The starting design was a helical minibinder of 83 residues, modelled with its second and third helices against several strands and adjoining loops of a bacterial DUF2314 domain-containing protein. All structures and binding changes here were computed, not measured.

Target sequence: MKRVLLLVVGIAMFMGTGCSRSADKEADNFKQVQTEDQAMSAAITKAKESSADFVRAFHEQQPGTKDFYVKKPYPTPSKNNEHMWIEVAAERNGVISGVIANIAEETSEVKLGDAVTVKVDEISDWRYLNGNKLVGGYTIRYFVDKMSPQEKAEFLKKAGFKI

Starting binder: SRKEELEEKIKEFRKGIEEALKAKDKDKAIEKLMVKALAVVWEFFNEEDVEELFKALKKVKDPEDILKKILEFMEENKETLEG

Predicted structure:
């Protein structure tokens, strides 16, 4: 329950594999939880500061680029946010239109397949592929960096991209 | 004209719906078509009309019906476009 934010933020779009991490001893380690929250916040900040790069790439759509997504927080009953990935259809004047691309686990504001608009200023992450290489995806990179080598290999295989 | 451009996009969209219903992975084909349709709607109509459409689409449960409602929106509103 206290760790729902970490699971919801980083892996929701690719949650086909489930997290098989066995229970470890980190229960109630306040310092460790604070450090991970700060690192996630830093990843979100990097994404926000570079969102213009995403918008430019989307409009240019150089050969080999594809799979343009943004991530946006939505409120939940537990007062935490659930971050949802959105497949981008268009952008005009700082407003993105797109389709919710993952299953909502807590939020009732949106569901998989919903057509939504999102302000670029509201996104918490972005990514696209250049060939099979991930561009952006700062919160994705945060979670991958915390995975074991086996978990990382399984995640990247299912996601279908390189970092 | 803008209307004629939209009419061509509508024809492509109708054909896309027929193809998506026959696809091996129908859900994936519908998702791809939805993204294309939203791009067309965003190109031709103002933000306020598009947001009203999106609110109406949230009430629709079946993805197939969502595509049909987007098509209806394009057909019903193409007459408001400048020639």

On helix 2, binder Met34, Val35, Leu38 and Ala39 covered a patch around target Ala89, Val99 and Ala115, flanked by binder Glu31 and Trp42. Helix 3 contributed Phe54 and Lys58. Each candidate was made from, and compared with, the best design so far, which I call the template.

The first candidate changed binder leucine 38, which lay against target Gly98 and Ala115, to phenylalanine. Predicted affinity turned out far lower. No reliable bound arrangement emerged, possibly because a rigid ring needed more room than this surface allowed.

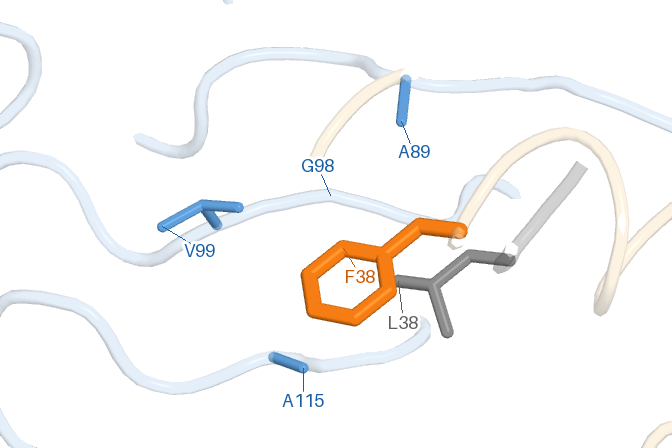
Leucine 38 to phenylalanine, with the old side chain gray, the new one orange, and target Ala89, Gly98, Val99 and Ala115 blue. Here and below, any dashes link polar atoms that lie close in one sampled model; the description keeps to bonds found in a majority of the models.

Next, binder valine 35, resting on target Glu87 and Ala89, went to tryptophan. The model suggested that this left affinity much lower than before. The binder could not be placed with confidence, and the bulky indole may have held the helix off the strands.

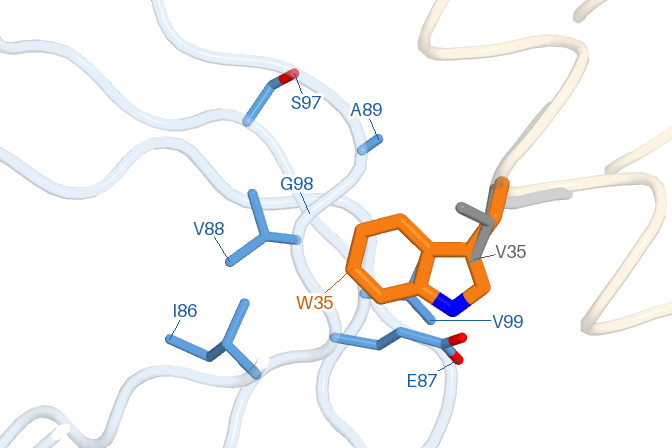
Valine 35 to tryptophan, overlaid on the earlier pose near target Glu87, Ala89 and Val99.

Glutamate 31 to tyrosine came with tryptophan 42 to valine. The glutamate had sat near the like charge of target Glu87, while the tryptophan covered target Ala90, Arg92, Val95, Ser97 and Thr117. Versus the template, this candidate was predicted to be much the stronger binder, and both substitutions were carried forward.

Binder Tyr31 contacted target Leu5, Glu87, Val99 and Ala101 and hydrogen-bonded to the Val99 backbone. Binder Val42 kept the contact with target Ala90 and a backbone hydrogen bond to Arg92. Replacing charge repulsion with packing plausibly helped, though this pair alone could not apportion the credit.

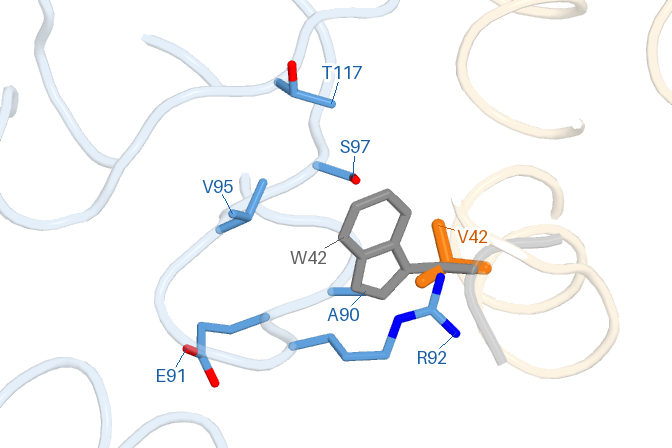
Tryptophan 42 to valine, beside target Ala90, Arg92, Val95, Ser97 and Thr117.

Alanine 39 to leucine was paired with leucine 57 to alanine. The original alanine sat on target Ala89, and the original leucine only grazed target Ala115. Relative to the template, the pair was predicted to bind far worse. It gave no dependable pose. Crowding at 39 or lost support within the binder at 57 could have been responsible.

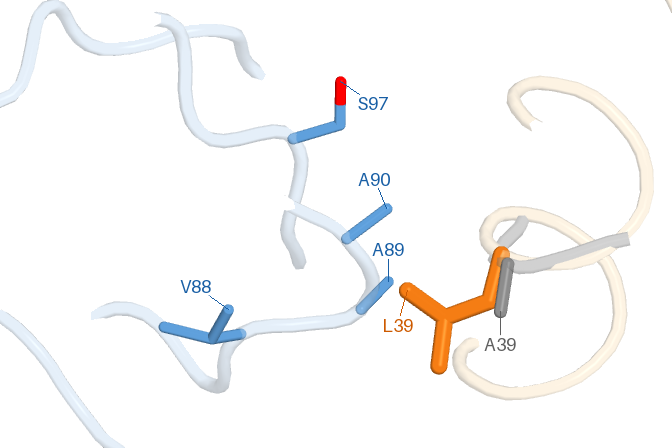
Alanine 39 to leucine, overlaid on the earlier pose near target Val88, Ala89, Ala90 and Ser97.

On helix 3, phenylalanine 54 to serine came with lysine 58 to phenylalanine. The ring had covered target Ser97, Ala115, Val116 and Thr117, and the lysine had hydrogen-bonded with target Glu109 and Lys111. Together they were predicted to be highly detrimental to binding. Binder Ser54 scarcely reached the target, while Phe58 lay against target Glu109 and Asp114 without the bond to Glu109. Lost nonpolar coverage at 54 was a plausible cause, but either substitution could have contributed.

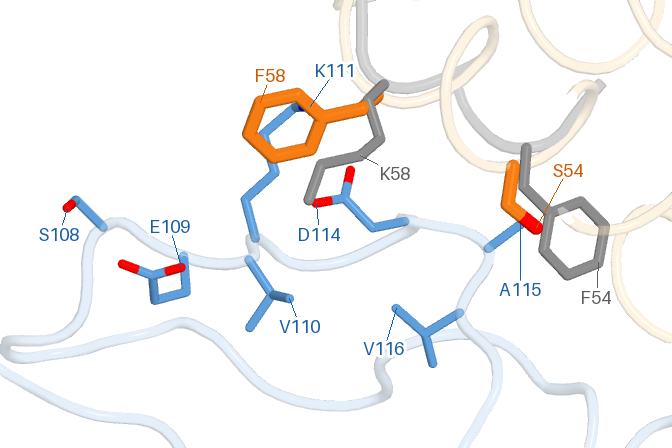
Phenylalanine 54 to serine and lysine 58 to phenylalanine, with target Glu109, Lys111, Asp114, Ala115 and Val116.

Binder aspartate 27, which just brushed target Lys2, was changed to isoleucine. The binder's modelled hold on the target was stronger, and this became the template. Ile27 itself made no lasting target contact, but the pose shifted. Binder Tyr31 moved from target Val99 to Leu112 and Gly113, and binder Phe45 lost its backbone hydrogen bond to target Arg92. The benefit was presumably indirect, and the contacts did not explain it.

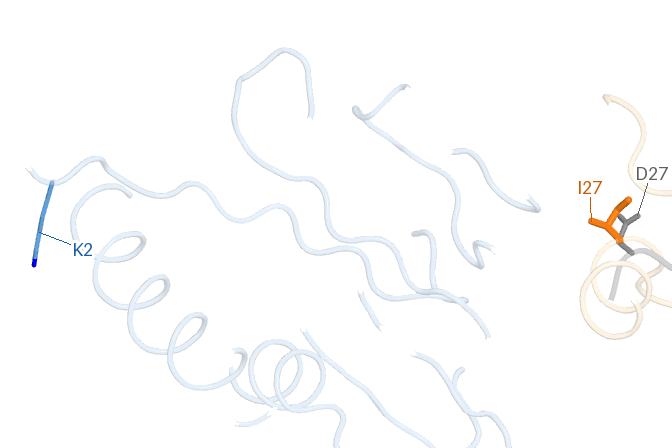
Aspartate 27 to isoleucine, shown with target Lys2.

Tyrosine 31 to methionine was combined with lysine 58 to asparagine. The tyrosine lay on target Leu112 and Gly113, and the lysine now had a salt bridge to target Asp114 besides its hydrogen bonds. Computed affinity came out about the same, so the template stayed. Binder Met31 still reached target Leu112. Binder Asn58 lost the bridge and the Glu109 bond, but touched target Asp114 and bonded to the Ala115 backbone, which may have compensated.

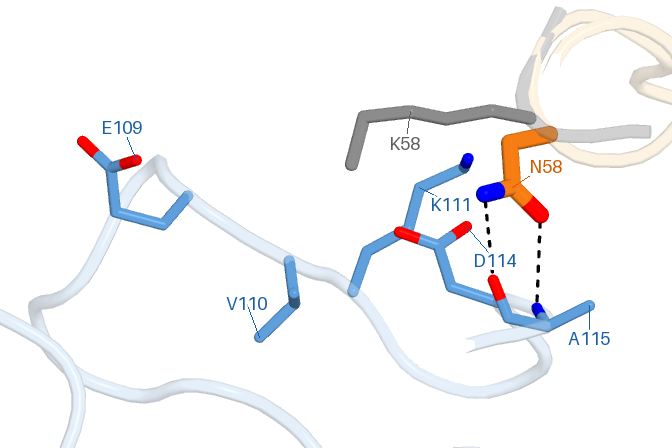
Lysine 58 to asparagine, among target Glu109, Lys111, Asp114 and Ala115.

Binder leucine 38, now resting on target Ala115, went to tryptophan. The model put affinity far below the template's. As with phenylalanine, no trustworthy pose was found, again suggesting too little space for an aromatic ring.

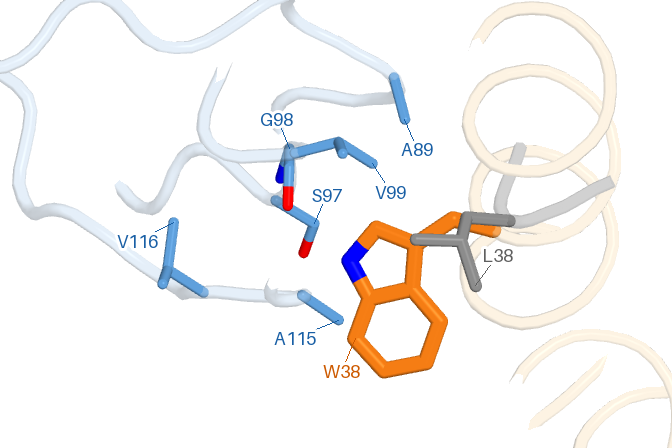
Leucine 38 to tryptophan, facing target Ala89, Ser97, Gly98, Val99 and Ala115.

Lysine 28 to glutamine altered a binder residue with no persistent target contact. This candidate was predicted to be about as good a binder as the template and was not kept. The glutamine found no regular partner either, so the charge here probably mattered little.

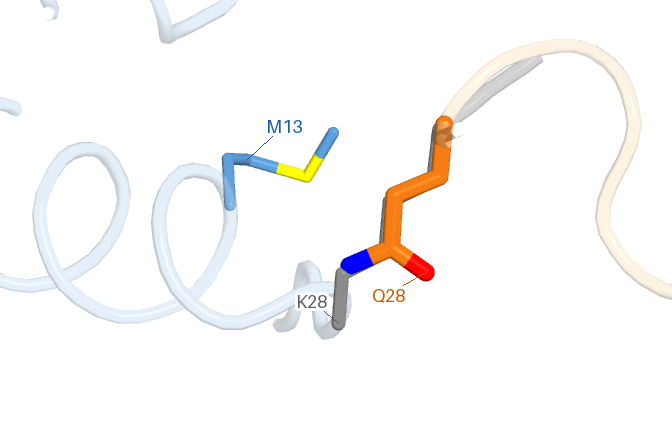
Lysine 28 to glutamine, shown with target Met13.

Lysine 32 to glutamate came with alanine 39 to phenylalanine. The lysine had formed salt bridges with target Asp67 and Glu87, and the alanine touched target Ala89. The pair was expected to bind much worse than the template. Its placement was uncertain. An acid facing two acids and a ring replacing a methyl group were both plausible liabilities, and their effects could not be separated.

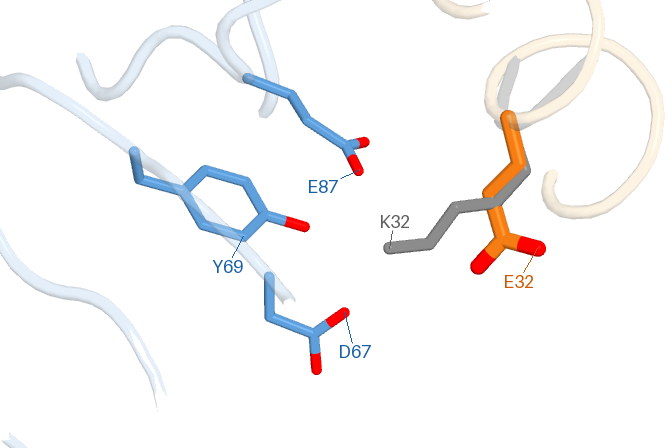
Lysine 32 to glutamate, overlaid on the earlier pose near target Asp67, Tyr69 and Glu87.

Lysine 28 to threonine was paired with methionine 34 to isoleucine. The lysine had no fixed partner, whereas the methionine spanned target Val99 and Ala115. The combination was predicted to be detrimental to binding. Binder Ile34 only skimmed target Val99, Thr28 stayed unengaged, and Tyr31 lost target Leu112. The shorter reach of isoleucine seemed the likelier cause, although it was not tested alone.

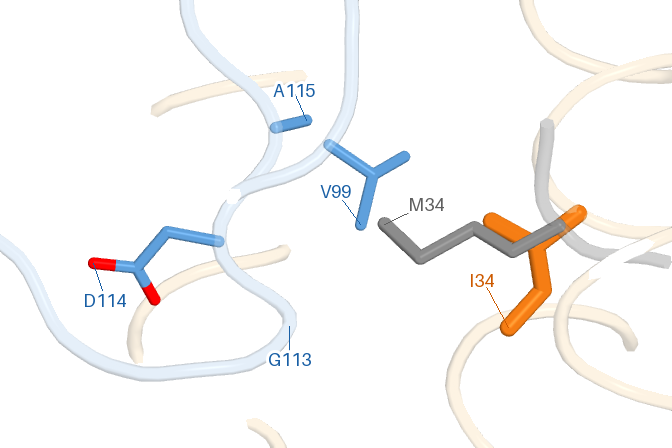
Methionine 34 to isoleucine, near target Val99, Gly113, Asp114 and Ala115.

Binder tyrosine 31, lying against target Leu112 and Gly113, was changed to glutamate. In this variant the predicted hold on the target was far weaker. Glu31 made no stable contact, binder Met34 lost target Ala115, and binder Lys58 lost its bridge to target Asp114. This isolated position 31 as important, probably because an acid packed poorly there and was repelled by target Glu87.

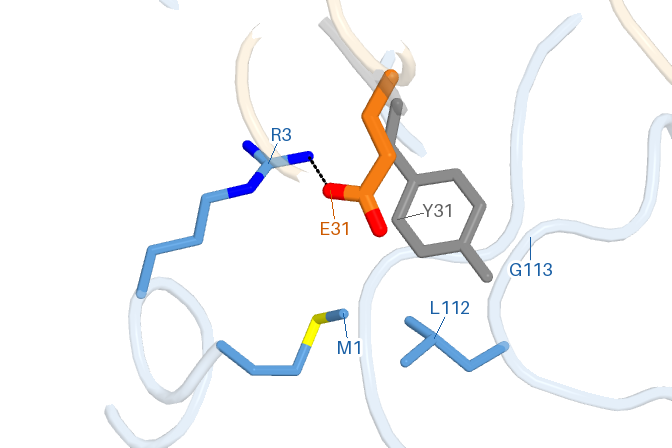
Tyrosine 31 to glutamate, with target Met1, Arg3, Leu112 and Gly113.

Tyrosine 31 to histidine replaced that same ring on target Leu112 and Gly113, while asparagine 46 to serine altered a binder loop residue with no consistent partner. Predicted affinity was essentially unchanged, and the template stood. Binder His31 contacted target Phe14, Glu87, Val99 and Ala101 and hydrogen-bonded to Glu87, while Ser46 grazed target Arg92. Position 31 apparently had more than one useful way to sit.

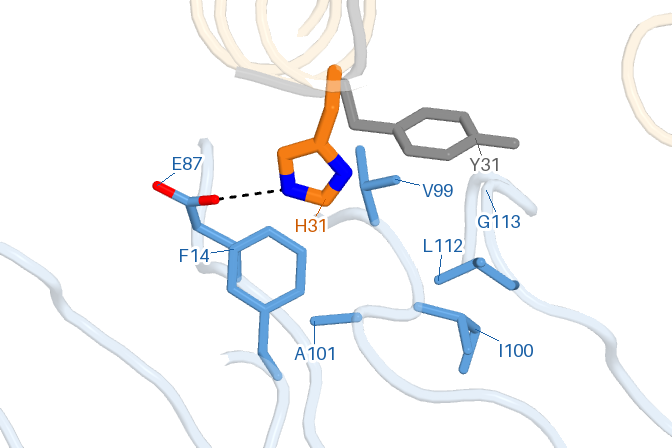
Tyrosine 31 to histidine, with target Phe14, Glu87, Val99, Ala101 and Leu112.

Binder phenylalanine 54, covering target Ser97, Ala115, Val116 and Thr117, went to tyrosine. The model left affinity about where it was, and the substitution was not adopted. Tyr54 kept those contacts and added a hydrogen bond to target Ser97, while binder Ala39 lost target Ala89. The new bond may only have repaid the cost of taking the hydroxyl out of water.

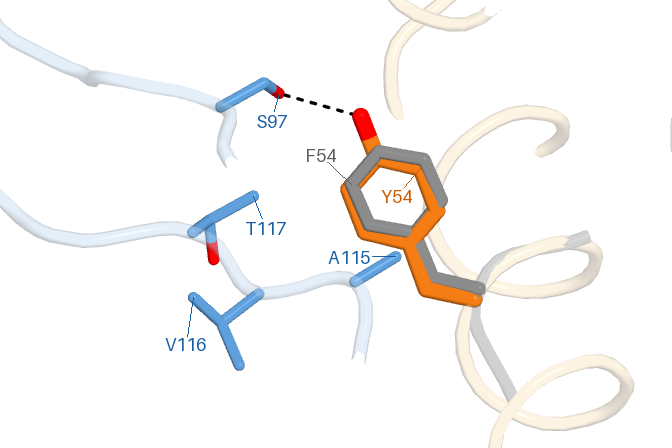
Phenylalanine 54 to tyrosine, against target Ser97, Ala115, Val116 and Thr117.

Alanine 39 to valine, at the contact with target Ala89, was then combined with phenylalanine 54 to tyrosine, over target Ser97 and Ala115 to Thr117. Versus the template, this was computed to be a far weaker binder. Val39 still touched target Ala89 and binder Glu51 gained a hydrogen bond to target Thr117, but binder Leu38 lost target Ala115 and Lys58 lost its salt bridge. Since the tyrosine alone was neutral, the valine was implicated, at least in this pairing, perhaps by wedging helix 2 outward.

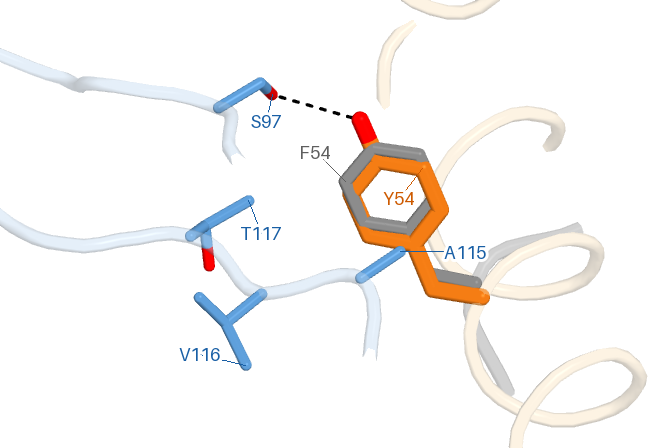
Phenylalanine 54 to tyrosine in this pair, with target Ser97, Ala115, Val116 and Thr117.

Phenylalanine 54 to tyrosine, on the same target patch, also came with isoleucine 66 to histidine, at a helix 4 position that hardly reached target Gly113. This candidate was predicted to bind far worse than the template. Binder His66 only brushed target Gly113 and Asp114, Tyr54 lost target Val116, and Tyr31 moved to target Glu87 and Val99. Histidine was the likelier cause, possibly because a polar ring disturbed the binder's own packing.

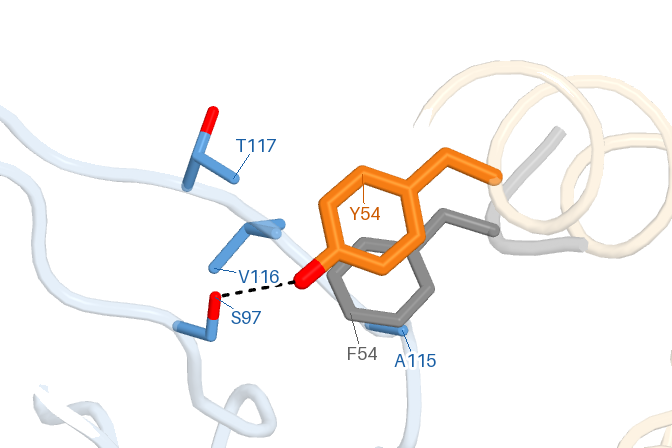
Phenylalanine 54 to tyrosine in this candidate, beside target Ser97, Ala115, Val116 and Thr117.

Phenylalanine 54 to isoleucine replaced the ring over target Ser97 and Ala115 to Thr117 with a branched chain. It was predicted to be roughly neutral for binding and was not kept. Binder Ile54 retained target Ala115 and Val116. Elsewhere, binder Val42 and Phe45 gained contacts with target Arg92, while binder Lys32, Leu38 and Ala39 gave up contacts. Nonpolar bulk at 54 seemed to matter more than aromaticity.

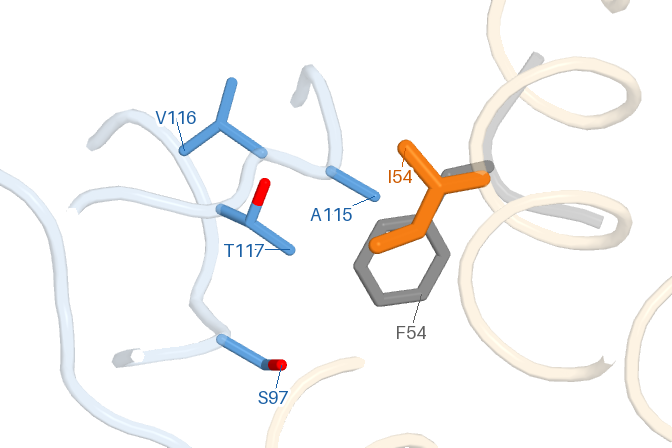
Phenylalanine 54 to isoleucine, with target Ser97, Ala115, Val116 and Thr117.

The best design overall carried aspartate 27 to isoleucine, glutamate 31 to tyrosine and tryptophan 42 to valine. It had a confidently modelled interface and was predicted to bind far better than the start.

Final binder: SRKEELEEKIKEFRKGIEEALKAKDKIKAIYKLMVKALAVVVEFFNEEDVEELFKALKKVKDPEDILKKILEFMEENKETLEG

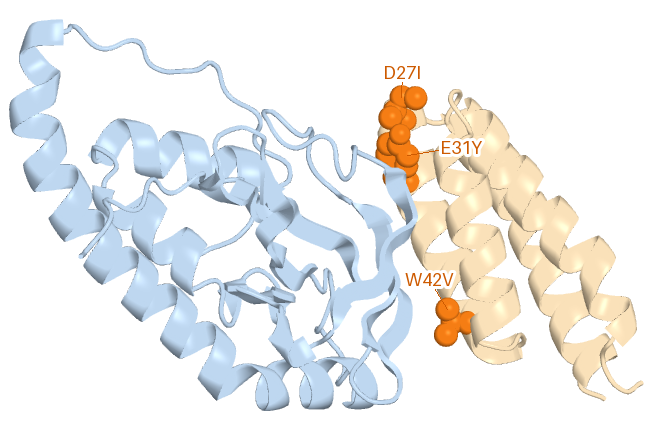
The final complex, with the target pale blue, the binder pale orange, and the side chains that differ from the start as orange spheres.

Against this target, the predictions favored a close-fitting helix 2, with binder Met34 reaching target Val99 and Ala115 and with modest aliphatic side chains at Val35, Leu38 and Ala39. Position 31 suited a sizeable, nonacidic residue such as tyrosine, with methionine or histidine comparable in paired substitutions. Position 54 accepted phenylalanine, tyrosine or isoleucine over target Ala115 and Val116. Binder Lys32 complemented target Asp67 and Glu87, and position 58 worked with a side chain able to hydrogen-bond. Valine sufficed at 42, and isoleucine was preferred to aspartate at 27.

The predictions argued most clearly against an acid at 31 and aromatic rings at 35 or 38. With less certainty, since the substitutions came in pairs, they also disfavored enlarging Ala39, reversing the charge at 32, shortening Met34, putting serine at 54 or phenylalanine at 58, and replacing Ile66 with histidine.